Substitutions in a nanobody modelled against a DUF5678 domain-containing protein

The target was a bacterial DUF5678 domain-containing protein: MLKRGTPEFERYWEDQEWALDHYTELMAQYLDQWVAVVNKQVVAAGEGIKEARRVAKEKTGEEHIPVIFLEGSFRVY

The starting binder was a nanobody, numbered sequentially and not by an antibody scheme: QVQLVESGGGSVQAGGSLRLSCAASGNGVSDFDLGWFRQGPGKEREGVASISKLFDLTYYTDSVKGRFTISQDNAKNTIYLQMNSLKPEDTAMYFCAGVQWFPYRGKILLRPHYWGRGTQVTVSS

Predicted complex (target, then binder):
């Protein structure tokens, strides 16, 4: 659980927003992959969400890392 | 893959109540939050409510605030939607979805990755 007001919460939130703002650029490079984002950078990518998260945790030591799937039919509500 | 099974839909008169349930199972269920969407006749699908375990936050669309309450049972991977003071405008197919929460320009956006089959809610005058 990420508690609001902590640096970890803010980084997670900012990294997810960064990924959405750069979705087209990320899709051009990572189509059909899960990408893990830390400090507004892709730190791992792969075809599985758990593997991308695992590699990102090993590289960064962060407990909670946003992992985003890149696809051509992206939709949010 | 994640499987989502909704239940609890039905027909009620305006002012009535219904309680929806969505049970999630399958590989990957822990990777997503759960939420409710709905699609009324001739309308686009819209988000209704979601609850995030990661952030310990809830989201409601404005038209249901104060009338609908989302809750979860983490041990059963199940969410509920208590719908009170129902209006004819609430008539829709209600879908459970596996979602990711995305902040954007002060709003929370929901990205569905998995959908349930839907359960019909009909509210008559």

Every structure and effect described here was predicted by computation, not measured.

1. The first mutant of the binder combined L to W at position 54, L to D at position 57 and W to H at position 101. Predicted binding was much weaker, and the starting design remained the reference. In CDR2, W54 kept a backbone hydrogen bond to target L2 but lost the leucine's packing against target L2, Y12 and H64, perhaps because the indole was too bulky. D57 gained a salt bridge to target R4, and H101 preserved a backbone bond to target Q16. No single substitution could be blamed.

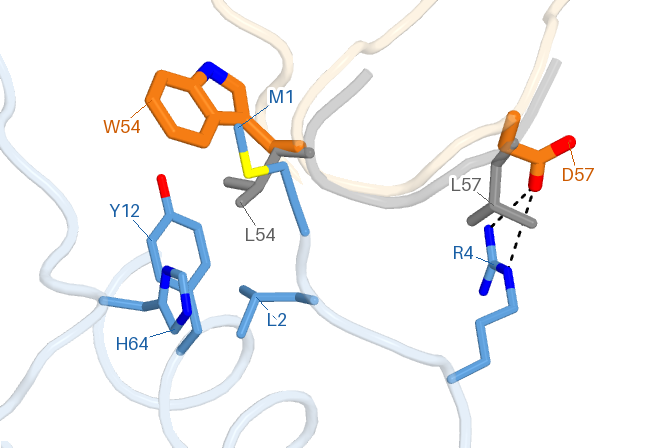
L to W at position 54 and L to D at position 57, with old side chains gray, new ones orange, and target L2, R4, Y12 and H64 blue. These views use one predicted model apiece and draw its polar contacts as dashes; the description keeps to bonds found in a majority of the models.

2. D to N at position 31 and P to E at position 103 were together predicted to be harmless but of no benefit, and neither was kept. In CDR1, the neutral amide gave up salt bridges to target K50 and R53 while resting against I49 and K50. In CDR3, E103 touched target W13 but no longer Q16. The salt bridges thus appeared dispensable, as exposed ion pairs often are.

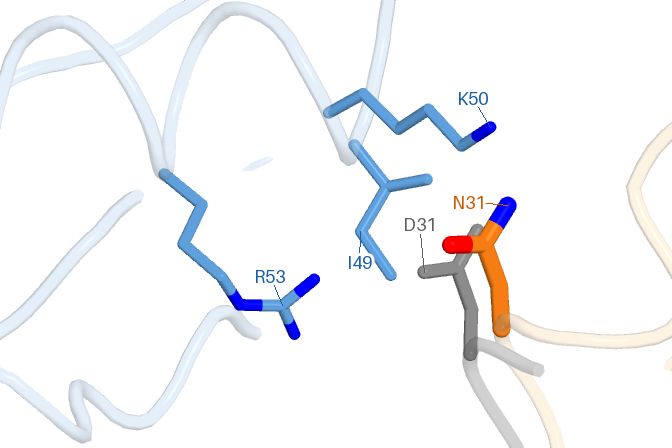
D to N at position 31, beside target I49, K50 and R53.

3. With R to Y at position 111, the modelled interface improved greatly, and this mutant became the reference. The CDR3 arginine had formed a salt bridge with target E71, hydrogen-bonded to Y23 and the F69 backbone, and lain against F69, F74 and V76. Tyrosine retained only the F74 and V76 packing, along with a hydrogen bond to E71. A rigid ring may have suited this hydrophobic patch better than a flexible, charged chain, while still offering the carboxylate a partner. Elsewhere, binder L57 reached target W13, and binder Y104 lost hold of target D21.

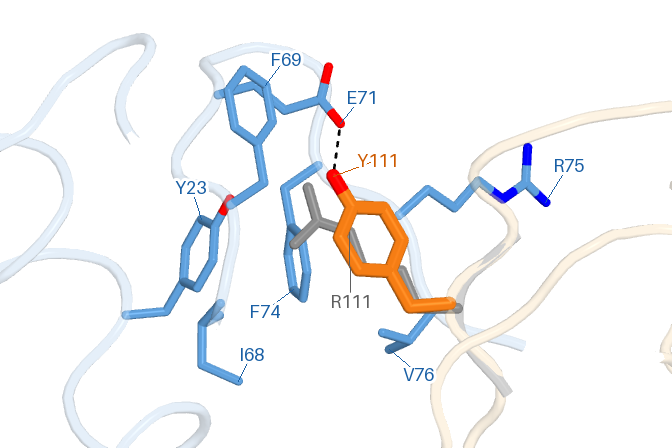
R to Y at position 111, among target Y23, F69, E71, F74 and V76.

4. Pairing L to I at position 57 with L to Y at position 109 was expected to hurt badly, and the pair was dropped. I57 touched target F9 in place of R4 and W13, whereas Y109 met target V76 and Y77 just as leucine had. Altered branching at 57 or extra bulk at 109 may have fitted poorly, but the contacts did not explain so large a loss.

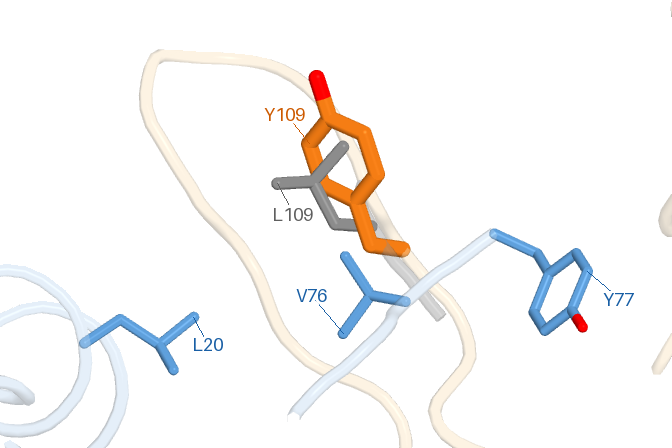
L to Y at position 109, near target L20, V76 and Y77.

5. R to Y at position 105 left predicted binding about the same, so the reference stood. This CDR3 residue bonded to target E17 through its backbone, an interaction available with either side chain. The tyrosine added a hydrogen bond to target D21 without evident benefit.

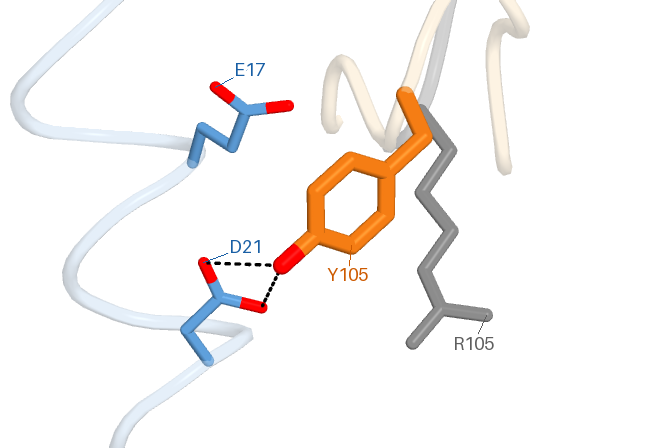
R to Y at position 105, with target E17 and D21.

6. D to Y at position 56 with P to A at position 103 was predicted to be harmful and was not retained. Y56 lay against target M1, as the aspartate had. P103 had covered W13, Q16 and E17 on a target helix, but alanine reached only W13, and binder L57 and I108 both lost touch with that tryptophan. Thinner coverage of the helix was a plausible cause, although the two substitutions were not tested separately.

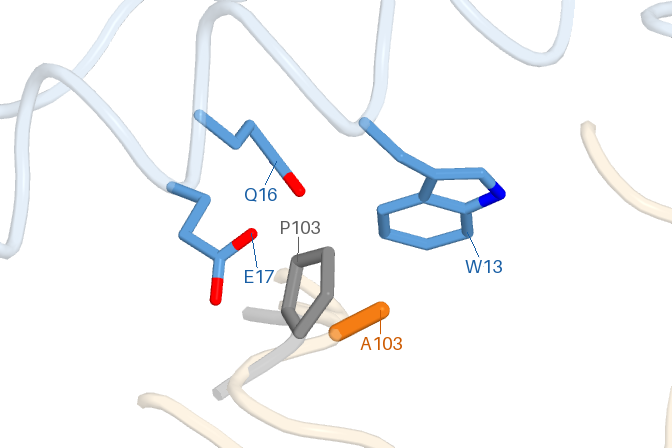
P to A at position 103, beside target W13, Q16 and E17.

7. After F to M at position 55 and Y to R at position 111, the modelled interface deteriorated sharply, and the reference was unchanged. Methionine preserved the phenylalanine's contacts with target F9, Y12 and W13 but not with L2. R111 recovered its salt bridge to target E71 and its bond to the F69 backbone. Because the arginine reversed the substitution of mutant 3, it probably accounted for much of the loss, leaving the cost of methionine uncertain.

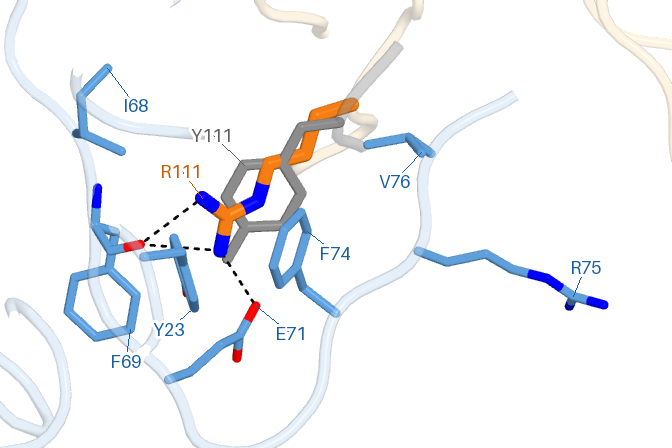
Y to R at position 111, among target F69, E71, F74 and V76.

8. This mutant carried L to Y at position 54, L to V at position 57 and Y to H at position 111. Predicted binding was weaker, and all were discarded. Like tryptophan before it, Y54 kept the backbone bond but lost the packing against target L2 and Y12. The shorter V57 touched target R4 without reaching W13. H111 still bonded to target E71 and met F74, but exchanged contact with V76 for a bond to the R75 backbone. Each site surrendered nonpolar contact, so any of them could have contributed.

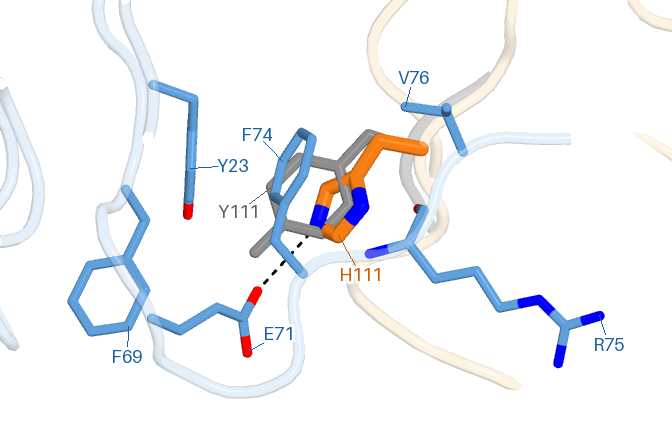
Y to H at position 111, with target E71, F74, R75 and V76.

9. S to P at position 30 and Y to W at position 104 were jointly predicted to be helpful, and both entered the reference. S30 had only grazed target K50, and proline made no lasting contact. In CDR3, Y104 had rested on target L20, whereas the larger indole spanned L20 and D21. Broader coverage of the helix seemed the likelier explanation, though this mutant could not exclude a stiffening of CDR1 by proline.

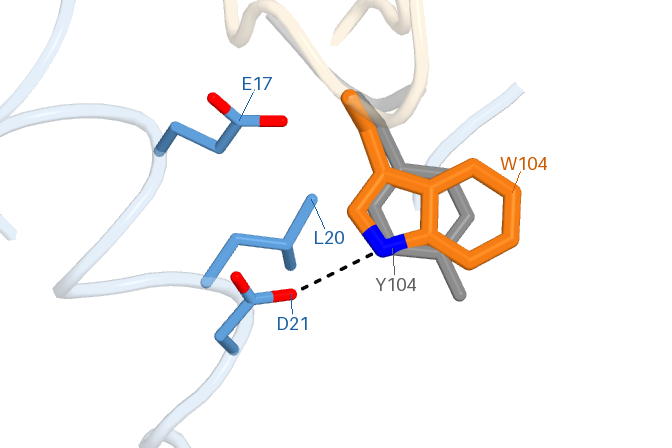
Y to W at position 104, beside target E17, L20 and D21.

10. Q to E at position 100 with F to D at position 102 made predicted binding far weaker and was rejected. Q100 had hydrogen-bonded to the backbone of target V67, which glutamate, lacking the amide donor, merely brushed. F102 had nestled against target Q16, L20 and I68; aspartate lost that packing and put a negative charge near target E17. The binder also shifted, losing CDR1 contacts with target W34, I49 and K50. Acidic groups appeared ill suited here, although their separate costs were unknown.

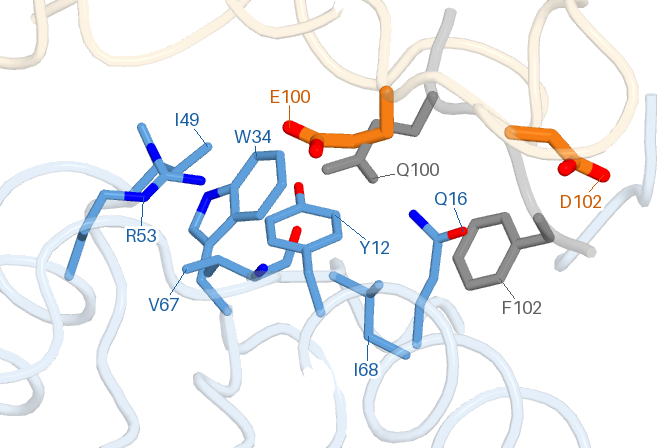
Q to E at position 100 and F to D at position 102, with target Q16, W34, V67 and I68.

11. W to R at position 104 was predicted to be harmless, but with no clear gain the tryptophan stayed. Arginine maintained contact with target L20 and lost the packing against D21. Its positive charge may have compensated near the target's acidic E17 and D21, although no salt bridge appeared.

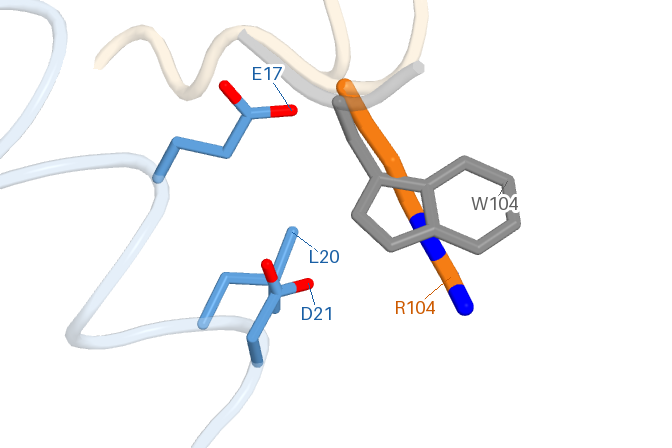
W to R at position 104, near target E17, L20 and D21.

12. L to V at position 54, R to Y at position 105 and Y to N at position 111 were introduced together. The modelled interface deteriorated severely, and the reference was retained. V54 still met target L2 and Y12 but not H64, while Y105 traded the backbone bond to target E17 for contact with L20. The small N111 lost the tyrosine's bond to target E71 and its packing against F74 and V76, and the binder moved on the target. Since Y105 alone had been tolerated and position 111 had already proved sensitive, asparagine was the leading suspect.

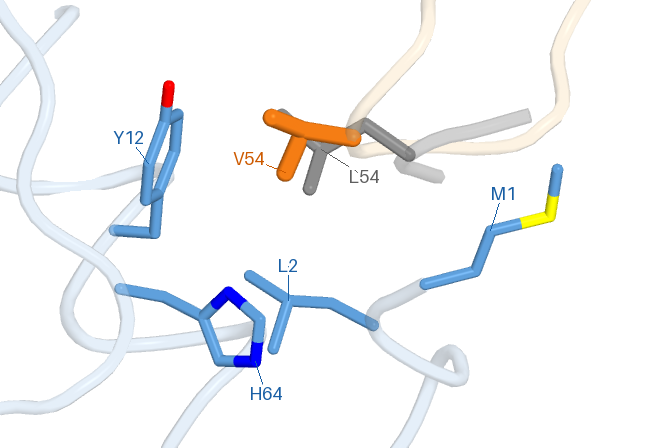
L to V at position 54, beside target L2, Y12 and H64.

13. The reversal W to Y at position 104 was expected to hurt, so tryptophan was kept. Tyrosine touched target L20 but not D21, and binder P103 lost contact with target E17. As P30 was still present, this result pointed to W104 as the source of the gain in mutant 9. Packing against D21 could not be the whole explanation, because arginine had also lacked it without penalty. Tyrosine perhaps offered neither the indole's breadth nor the arginine's charge.

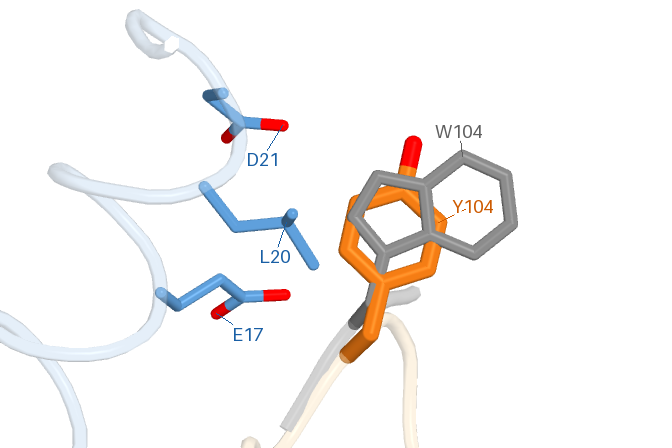
W to Y at position 104, with target E17, L20 and D21.

14. With L to V at position 54, W to I at position 101 and P to L at position 103, predicted binding was stronger, and all three were carried forward. V54 kept the backbone bond to target L2 and touched L2 and H64, though not Y12, while binder D56 gained its own backbone bond to L2 and contact with target K3. I101 only skimmed target W13 and Q16, and the backbone bond to Q16 passed from position 101 to L103, which still lay against W13. Unlike proline, leucine has a backbone NH to donate, which may have allowed this exchange. The credit could not be divided among the substitutions.

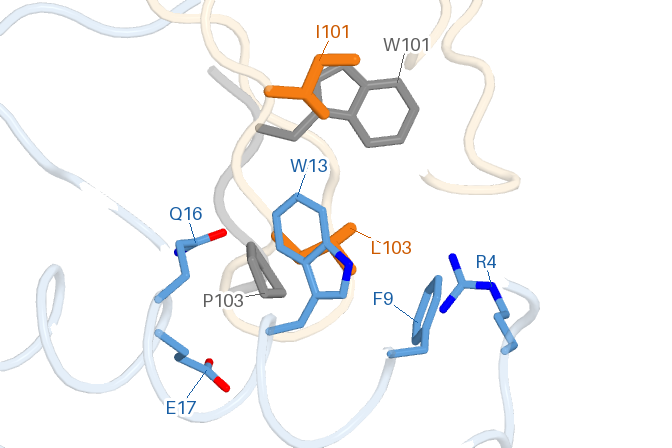
P to L at position 103 and W to I at position 101, near target F9, W13, Q16 and E17.

15. The combination of D to S at position 31, S to T at position 52 and F to Y at position 55 was predicted to be very harmful and was set aside. S31 touched target I49 but lost the salt bridges to K50 and R53, and position 52 had little contact before or after. Y55 gained a hydrogen bond to target Y12 but lost F9, while binder V54 no longer packed against target L2 or H64. Given the earlier tolerance at 31, a hydroxyl disturbing the fit of CDR2 was the more plausible cause.

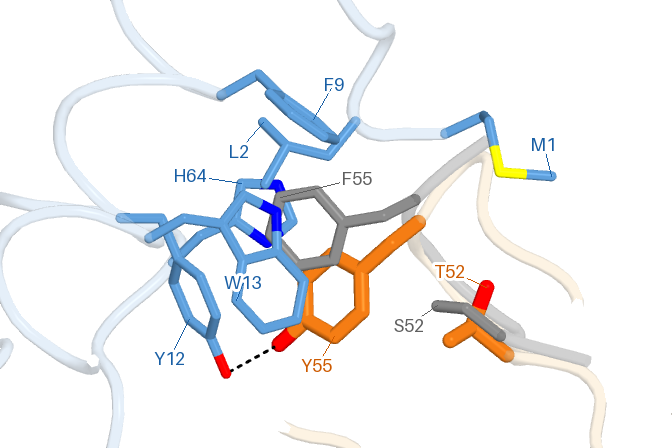
F to Y at position 55 and S to T at position 52, among target M1, L2, F9, Y12 and W13.

16. N to Q at position 27 together with F to V at position 55 weakened predicted binding, and neither was adopted. Q27 lost a backbone hydrogen bond to target K50. Of the target cluster formed by L2, F9, Y12 and W13, valine reached only F9, and binder D56 lost its backbone bond to L2. Valine was probably too small to replace the ring, although position 27 may have shared in the loss.

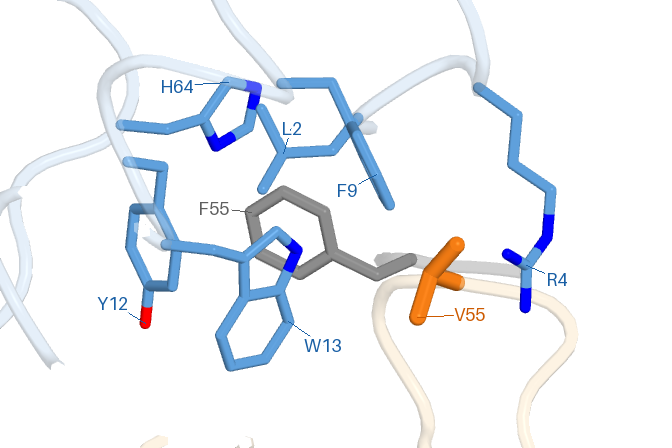
F to V at position 55, with target L2, F9, Y12 and W13.

17. D to Q at position 31 was expected to make little difference, and the reference kept its aspartate. Glutamine remained against target I49 and K50 and replaced the salt bridges with hydrogen bonds to R53. As in mutant 2, a neutral amide seemed to serve this basic patch about as well as a carboxylate.

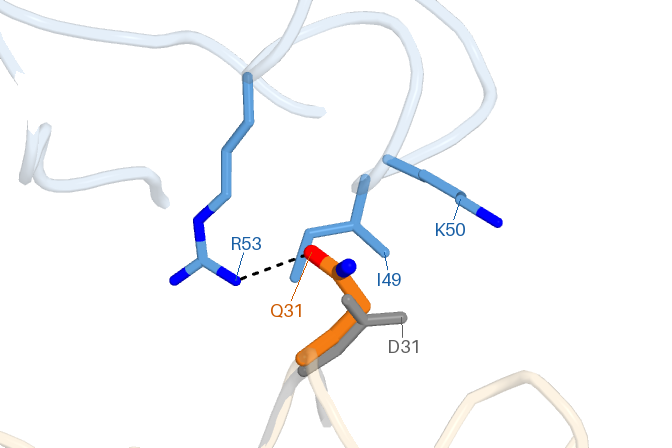
D to Q at position 31, beside target I49, K50 and R53.

18. L to E at position 109 with L to I at position 110 caused the modelled interface to deteriorate greatly, and both were rejected. L109 had lain against target V76, whereas glutamate found no stable partner. I110 lost the main-chain hydrogen bond to target Y77. A charge beside a nonpolar residue, a beta-branched side chain altering the backbone, or both may have loosened the hold on the target's C-terminal end. Farther away, binder F32 parted from target W34, and binder R105 lost a salt bridge to target E17.

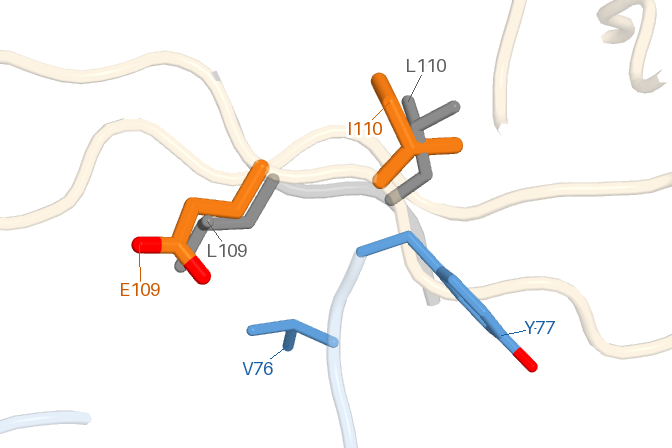
L to I at position 110 and L to E at position 109, with target V76 and Y77.

The best design overall was mutant 14: QVQLVESGGGSVQAGGSLRLSCAASGNGVPDFDLGWFRQGPGKEREGVASISKVFDLTYYTDSVKGRFTISQDNAKNTIYLQMNSLKPEDTAMYFCAGVQIFLWRGKILLYPHYWGRGTQVTVSS

It differed from the start by S to P at position 30, L to V at position 54, W to I at position 101, P to L at position 103, Y to W at position 104 and R to Y at position 111. Its predicted binding was far stronger than that of the starting design, and its interface was modelled with confidence.

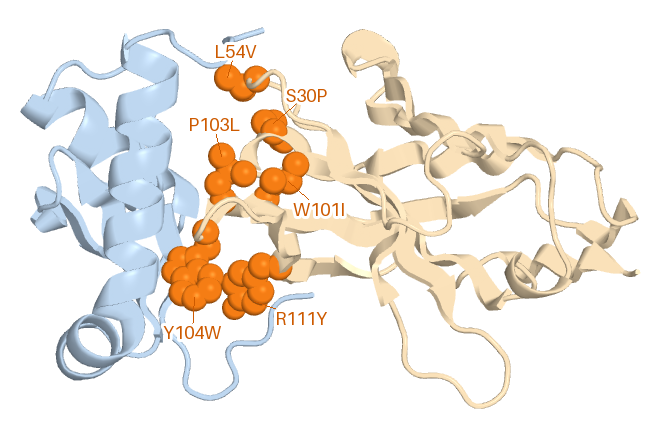
The whole final complex, with the target pale blue, the binder pale orange and the side chains that differ from the start as orange spheres.

Against this target, the predictions favored well-fitted nonpolar side chains supported by backbone hydrogen bonds. The clearest preferences lay in the binder's CDR3: tyrosine at 111, joining target E71, F74 and V76, and tryptophan at 104 over target L20, where arginine did about as well and tyrosine less well. Evidence from combined substitutions also favored Q100 at the backbone of target V67, F102 against target L20 and I68, and leucines at 109 and 110 along target V76 and Y77. In CDR2, it favored F55 among target L2, F9, Y12 and W13, with leucine at 57 and a modest aliphatic residue at 54. Binder V54, I101 and L103 were predicted to help as a set.

Binder position 31 tolerated neutral amides and position 105 tolerated tyrosine, and an added salt bridge was no assurance of stronger predicted binding. The predictions disfavored arginine at 111 and, with the caution due to substitutions made in groups, histidine or asparagine there, large aromatics at 54, replacement of F55, and acidic residues at 100, 102 or 109.